The target is a bacterial DUF433 domain-containing protein.

Target sequence: MSDRNIITIEPDKRAGKPCIRQMRITVYDVLAWLAAGMSHAEIVDDFPELTETDIRACLEFAADRNIL

Starting binder, a nanobody (VHH) numbered sequentially along its chain: QVQLQESGGGLVQAGGSLRLSCTTSGFTSDDYTISWFRQAPGEEREFVGAILPAIDRIDYADSVEGRFTISRDNAKNTFYLQMNSLKTEDTAVYYCARSSSFTLRTPRLGFYDVWGQGTQVTVSS

The predicted pose of the binder on its target:
Amino acid sequence: MSDRNIITIEPDKRAGKPCIRQMRITVYDVLAWLAAGMSHAEIVDDFPELTETDIRACLEFAADRNIL
Amino acid sequence: QVQLQESGGGLVQAGGSLRLSCTTSGFTSDDYTISWFRQAPGEEREFVGAILPAIDRIDYADSVEGRFTISRDNAKNTFYLQMNSLKTEDTAVYYCARSSSFTLRTPRLGFYDVWGQGTQVTVSS
Repeated sequence: MSDRNIITIEPDKRAGKPCIRQMRITVYDVLAWLAAGMSHAEIVDDFPELTETDIRACLEFAADRNIL
Repeated sequence: QVQLQESGGGLVQAGGSLRLSCTTSGFTSDDYTISWFRQAPGEEREFVGAILPAIDRIDYADSVEGRFTISRDNAKNTFYLQMNSLKTEDTAVYYCARSSSFTLRTPRLGFYDVWGQGTQVTVSS
């Protein structure tokens, strides 16, 4: 049993930007919301299909853009 | 370059209808949020509604839900705001705006980098 890759990259989806699962929401959308000071509750109110795990996966993806 | 142009404003009696247009140019609107705002004299800009074509989402402010409808015509690069059952409190300058970040009912004005010039809607009693 393996953890599914939450962040996906497909060339025909959002111009190849990293997206959450099968959604068309990008990592950068989530980062912009957090940078603007949105709480997780505000984010989920607008996009109830998102989970805490999805939001954390976006942060981890951004943190790992450069090795080390 | 990147432009938004509103049109379709005018004078209408309460209970009437009006359709506003927002014509876009210089960008692919599918990758952006297009939102409608309005501003009455002496007031701050108020969110009216937003369309996110990339995820097929449309949301409205509570004050207009059920009366206003946002749609698009991709062939014309145009978004519409259909306003029905208009009230005198709907009188305002209406703006369309673009955001590179997805944003809906809890908008941050700093997300919007391009604004139209606005179109006046006046609802008389």

All structures and changes in binding described here were predicted, not measured.

Trial 1 changed the binder's S to T at position 100 and R to N at position 108, both in CDR3, and ranked lower than the starting design, which remained the template, the best design so far. S100 had only grazed target D29, whereas R108 had formed a salt bridge with target E42. Neutral asparagine cannot pair charges in this way, a possible cost, although the variant could not be placed reliably on the target.

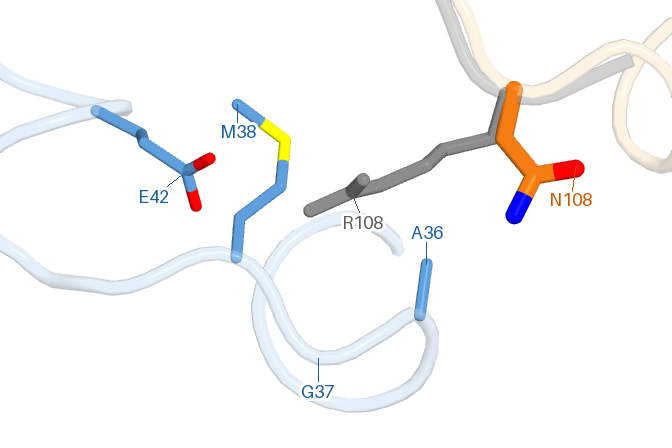
R to N at position 108, overlaid on the template's pose near target A36, G37, M38 and E42, with the old side chain gray, the new one orange and target residues blue. These views use one predicted model apiece and draw its polar contacts as dashes; the text follows the consensus of the predictions, so the two can differ.

Trial 2 combined F to V at position 102 with R to Y at position 105, in CDR3, and ranked lower. F102 had rested against target R14, D29 and W33, while R105 had brushed the target's acidic D45 and D46. With no dependable model of the new complex, neither mutation could be singled out.

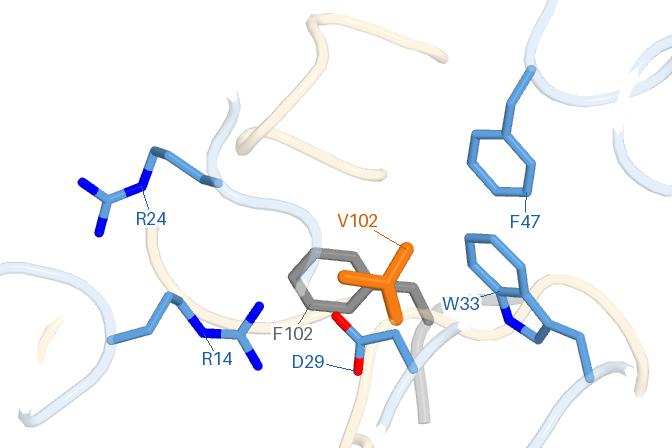
F to V at position 102, with target R14, D29, W33 and F47.

In trial 3, R to M at position 57 in CDR2 and S to W at position 101 in CDR3 lowered the ranking. R57 had donated a hydrogen bond to the backbone of target D46, which a methionine side chain cannot do. S101 had lightly touched target D29 and A32, where tryptophan may have been too bulky. The binding geometry was too uncertain to confirm either explanation.

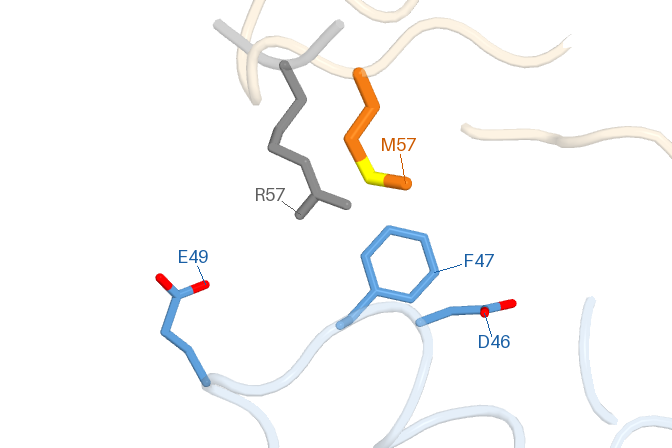
R to M at position 57, with target D46, F47 and E49.

Trial 4 paired F to V at position 102 with T to V at position 103 and ranked about level with the template. V102 retained the backbone hydrogen bond to target W33, added one to target D29 and packed against both, but gave up phenylalanine's contact with target R14. Position 103 made no lasting contact with either side chain. The mutations were not kept.

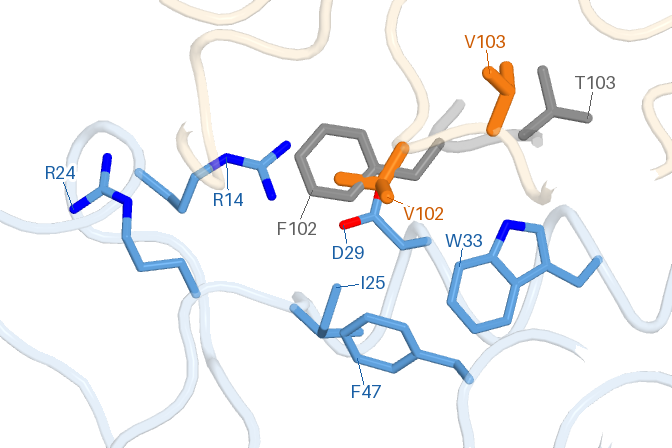
F to V at position 102 and T to V at position 103, with target R14, D29, W33 and F47.

Trial 5 joined F to V at position 102 with L to P at position 104, ranked far higher and became the template. V102 hydrogen-bonded through its backbone to target D29 and W33, packing against both and against target F47. Where L104 had lain on target D46 and F47, proline met target M38, and binder R105 now leaned on D46. Since valine had brought no gain in its earlier pairings, proline or the combination probably mattered, perhaps because its ring held CDR3 in a suitable shape.

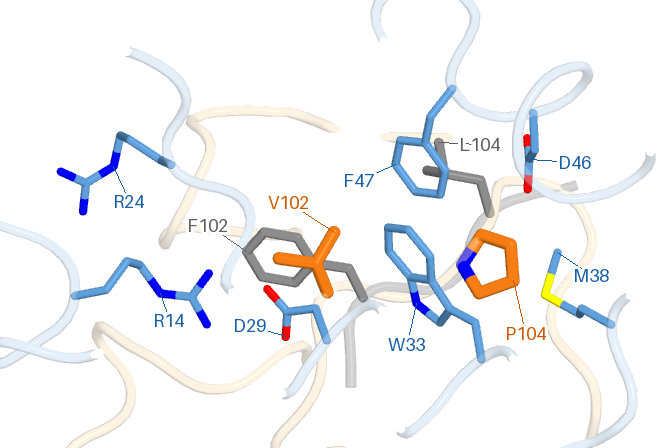
F to V at position 102 and L to P at position 104, with target D29, W33, M38, D46 and F47.

Trial 6, R to K at position 57 with T to V at position 103, ranked far lower. In this template R57 lay against target F47; lysine instead bonded to the backbone of target D46. Position 103 remained marginal, and binder D31 stopped packing against target R14. Arginine's flat guanidinium group may suit an aromatic neighbour better than lysine's amine, though its role was not isolated.

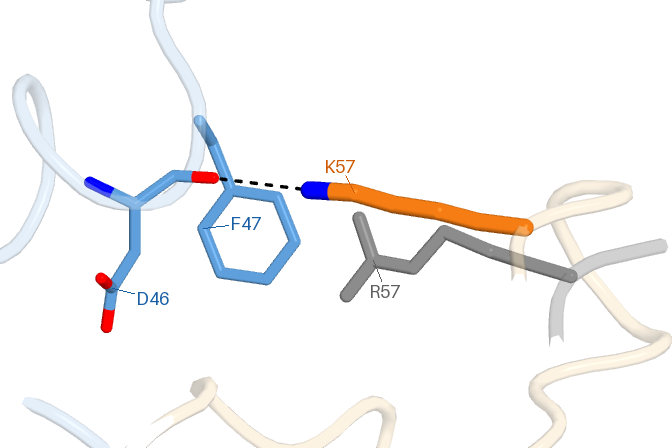
R to K at position 57, with target D46 and F47.

Trial 7 changed S to A at position 100 and left the ranking essentially unchanged, so serine stayed. Both residues only skimmed target R14 and D29, suggesting that the hydroxyl group contributed little.

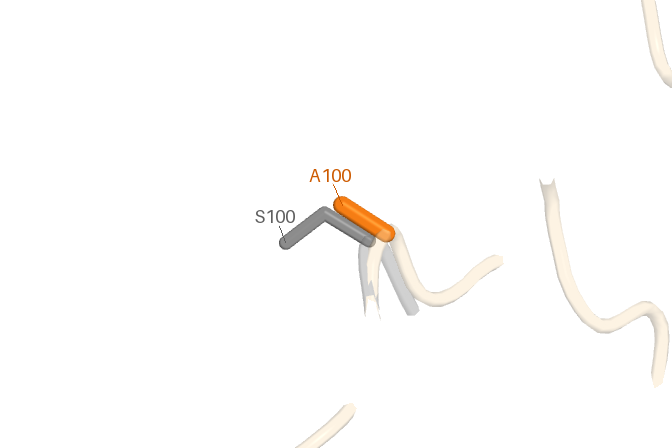
S to A at position 100, with no target residue near enough to be drawn.

With D to L at position 31 in CDR1, trial 8 ranked lower. D31 had packed against target R14 and formed salt bridges with it and target K17, whereas leucine found no stable partner. This single mutation suggested that the target's basic patch favored a complementary charge over a hydrocarbon of similar size.

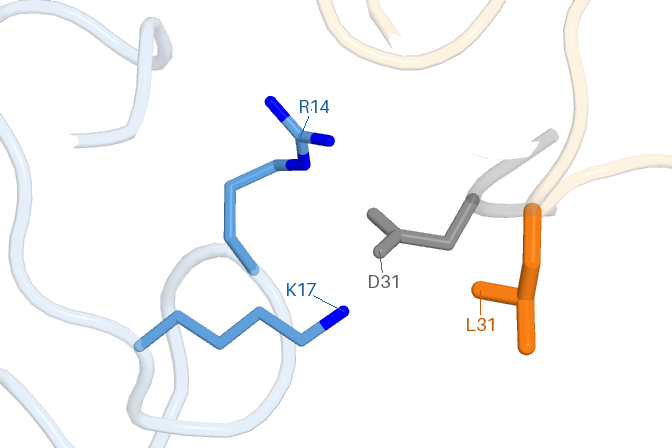
D to L at position 31, with target R14 and K17.

Trial 9 introduced S to D at position 100 and S to T at position 101. It ranked higher, and both mutations entered the template. Threonine, larger by a methyl group, packed against target D29, which serine had only grazed. D100 still made little contact, although its charge may have been attracted to nearby target R14. Either mutation could have supplied the gain.

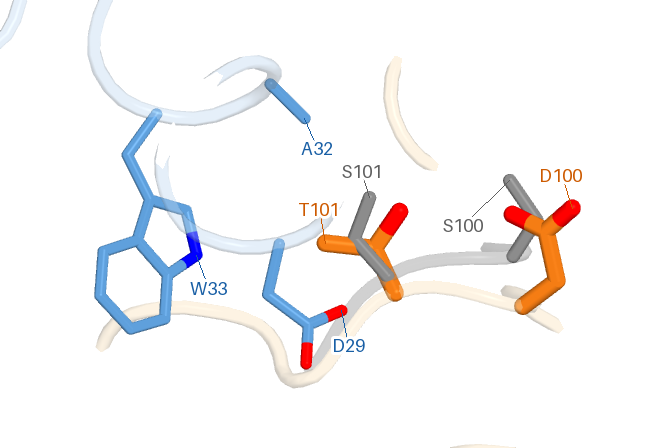
S to D at position 100 and S to T at position 101, with target D29, A32 and W33.

Trial 10 made two CDR3 mutations, T to Y at position 101 and F to E at position 111, and ranked about the same. Tyrosine reached target Y28 and A32 in place of D29. F111 had covered A32, W33 and A36 on the same target helix, while glutamate scarcely reached A36. A gain may have offset a loss, or both effects may have been small. The template was unchanged.

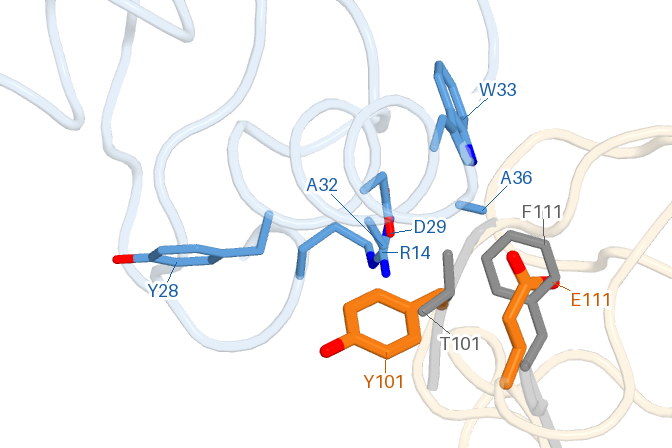
T to Y at position 101 and F to E at position 111, with target Y28, D29, A32, W33 and A36.

In trial 11, V to Y at position 102 and F to D at position 111 sent the ranking far lower. Y102 preserved the backbone hydrogen bonds but lost valine's packing against target D29, W33 and F47, and D111 had no persistent contact. Binder R105 also lost a backbone hydrogen bond to target D46. Giving up nonpolar packing at two positions plausibly explained the fall.

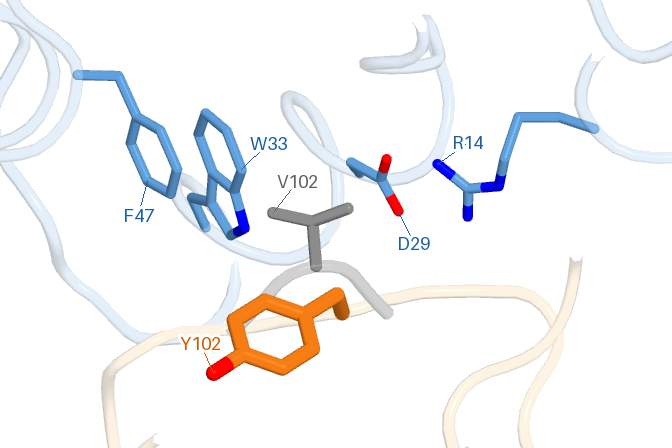
V to Y at position 102, with target R14, D29, W33 and F47.

Trial 12 changed only V to M at position 102 and ranked lower. The backbone hydrogen bonds survived, but the longer side chain packed against target R24 and I25 instead of W33 and F47. In CDR2, A54 lost its packing against target R14, and I55 its packing against target R24. Compact valine appeared to fit the site with less disturbance to its neighbours.

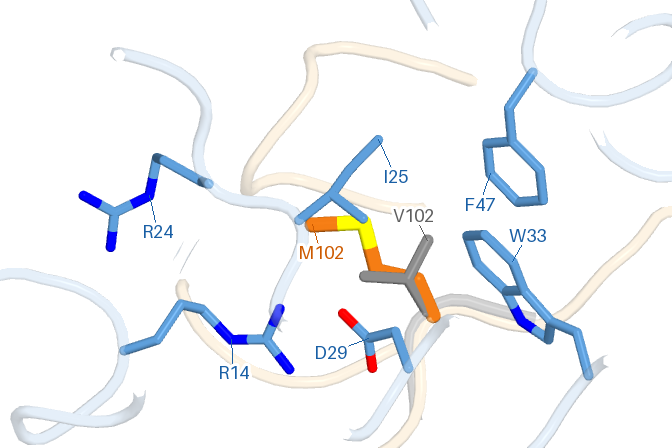
V to M at position 102, with target R24, I25, D29, W33 and F47.

The mutation in trial 13, I to M at position 55, made no clear difference to the ranking and was not retained. Packing moved from target R24 to I25. Binder A54 lost its contacts with target R14 and R24, while binder D100 gained a backbone hydrogen bond to R14, in what seemed a roughly even exchange.

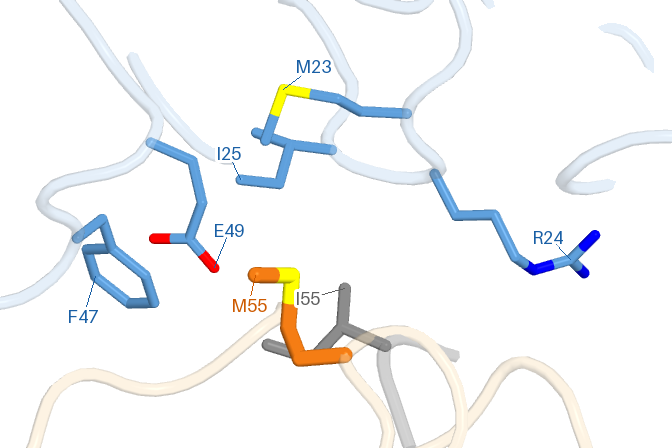
I to M at position 55, with target R24, I25 and F47.

Trial 14 combined R to W at position 57 with D to Y at position 100 and ranked far lower. R57 had engaged both the backbone and the charge of target D46 while resting on target F47; D100 had been peripheral. The lost salt bridge or the added aromatic bulk could have been responsible, but no trustworthy pose emerged to distinguish them.

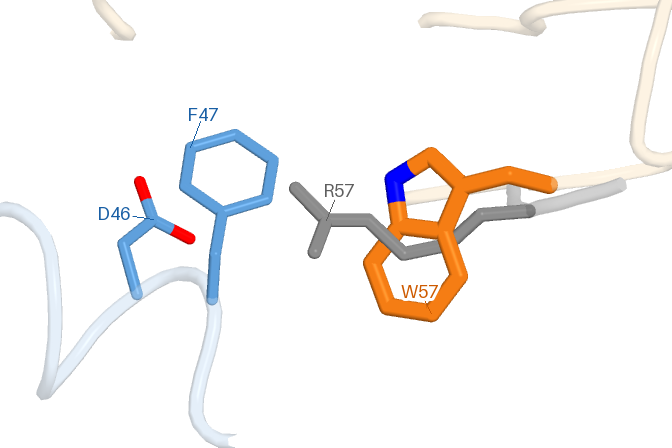
R to W at position 57, overlaid on the template's pose near target D46 and F47.

Trial 15, A to Q at position 54 with F to A at position 111, ranked on a par with the template, which was retained. Glutamine reproduced alanine's packing against target R14 and its backbone hydrogen bond to target R24. A111 lost touch with the target helix, and binder D31 lost its salt bridges. The contacts did not explain why these losses were tolerated.

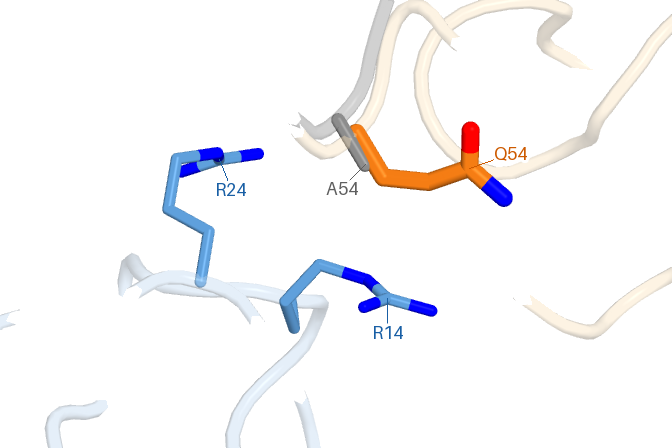
A to Q at position 54, with target R14 and R24.

After T to R at position 101, trial 16 ranked about the same, and threonine stayed. Arginine lay against target A32 rather than D29, and binder D100 gained a backbone hydrogen bond to target R14. The new positive charge formed no salt bridge, despite the nearby aspartate on the target.

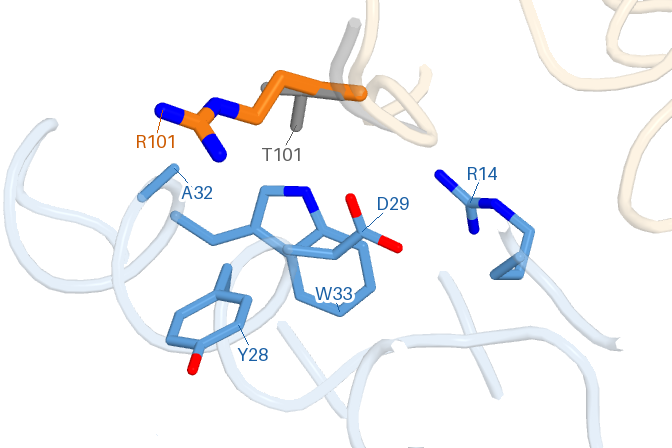
T to R at position 101, with target R14, Y28, D29 and A32.

After T to L at position 101, trial 17 ranked higher and became the template. Leucine also lay against target A32, and binder D100 gained the same bond to target R14. Because arginine had produced these contacts without benefit, the difference probably lay in the side chain itself: leucine can cover an alanine methyl group without drawing a charge out of water.

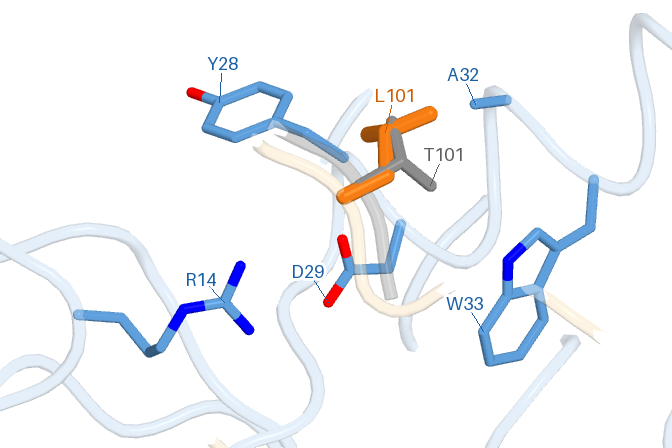
T to L at position 101, with target R14, Y28, D29 and A32.

Trial 18 brought together D to Y at position 31 and V to R at position 102, and ranked far lower. The first removed the charge that, in this template, paired with target R24. The second put a long, charged side chain where valine had nestled against target D29, W33 and F47. Both were plausible costs, but the variant's placement remained unresolved.

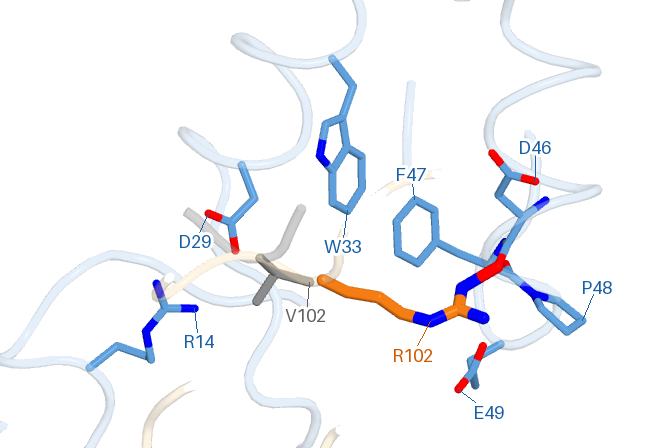
V to R at position 102, with target D29, W33, D46 and F47.

In trial 19, A to E at position 54 and L to Y at position 101 gave a lower ranking. E54 kept alanine's contacts with target R14 and R24 without forming a salt bridge to either, and Y101 touched target Y28 as well as A32. No contact was lost, so the cause was unclear, but wider contact evidently did not ensure better predicted binding.

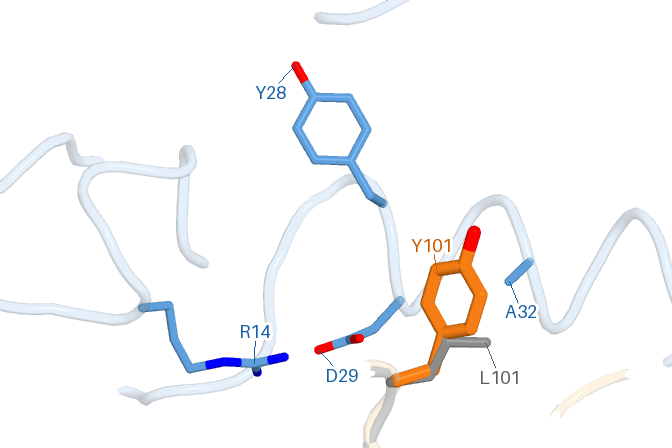
L to Y at position 101, with target Y28, D29 and A32.

The best design overall was that of trial 17, which carried D100, L101, V102 and P104. It ranked far higher than the start, and its interface was predicted with confidence.

Final sequence: QVQLQESGGGLVQAGGSLRLSCTTSGFTSDDYTISWFRQAPGEEREFVGAILPAIDRIDYADSVEGRFTISRDNAKNTFYLQMNSLKTEDTAVYYCARSDLVTPRTPRLGFYDVWGQGTQVTVSS

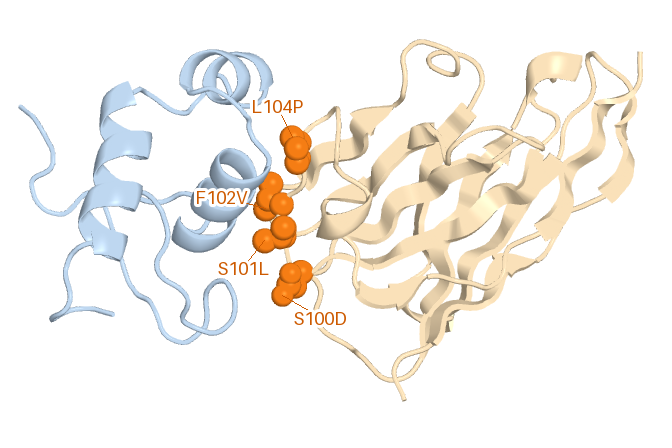
The whole final complex, with the target pale blue, the binder pale orange and side chains that differ from the start as orange spheres.

Against this target, the predictions favored a compact, nonpolar stretch of CDR3: leucine at position 101 over target A32, valine at 102 against target D29, W33 and F47 with backbone hydrogen bonds to the first two, and proline at 104 against target W33 and M38. Complementary charges flanked this core. Binder D31 faced the target's basic R14 and R24, the backbone of binder D100 bonded to R14, and binder R57 and R105 both paired with target D46. Binder R108 and F111 met the helix around target A36, although F111 could be replaced in some combinations, and position 55 tolerated methionine. The predictions argued against swapping V102 for a longer side chain or removing the acid at position 31. They also favored keeping arginine at 57, with the caution that it was only ever replaced alongside a second mutation.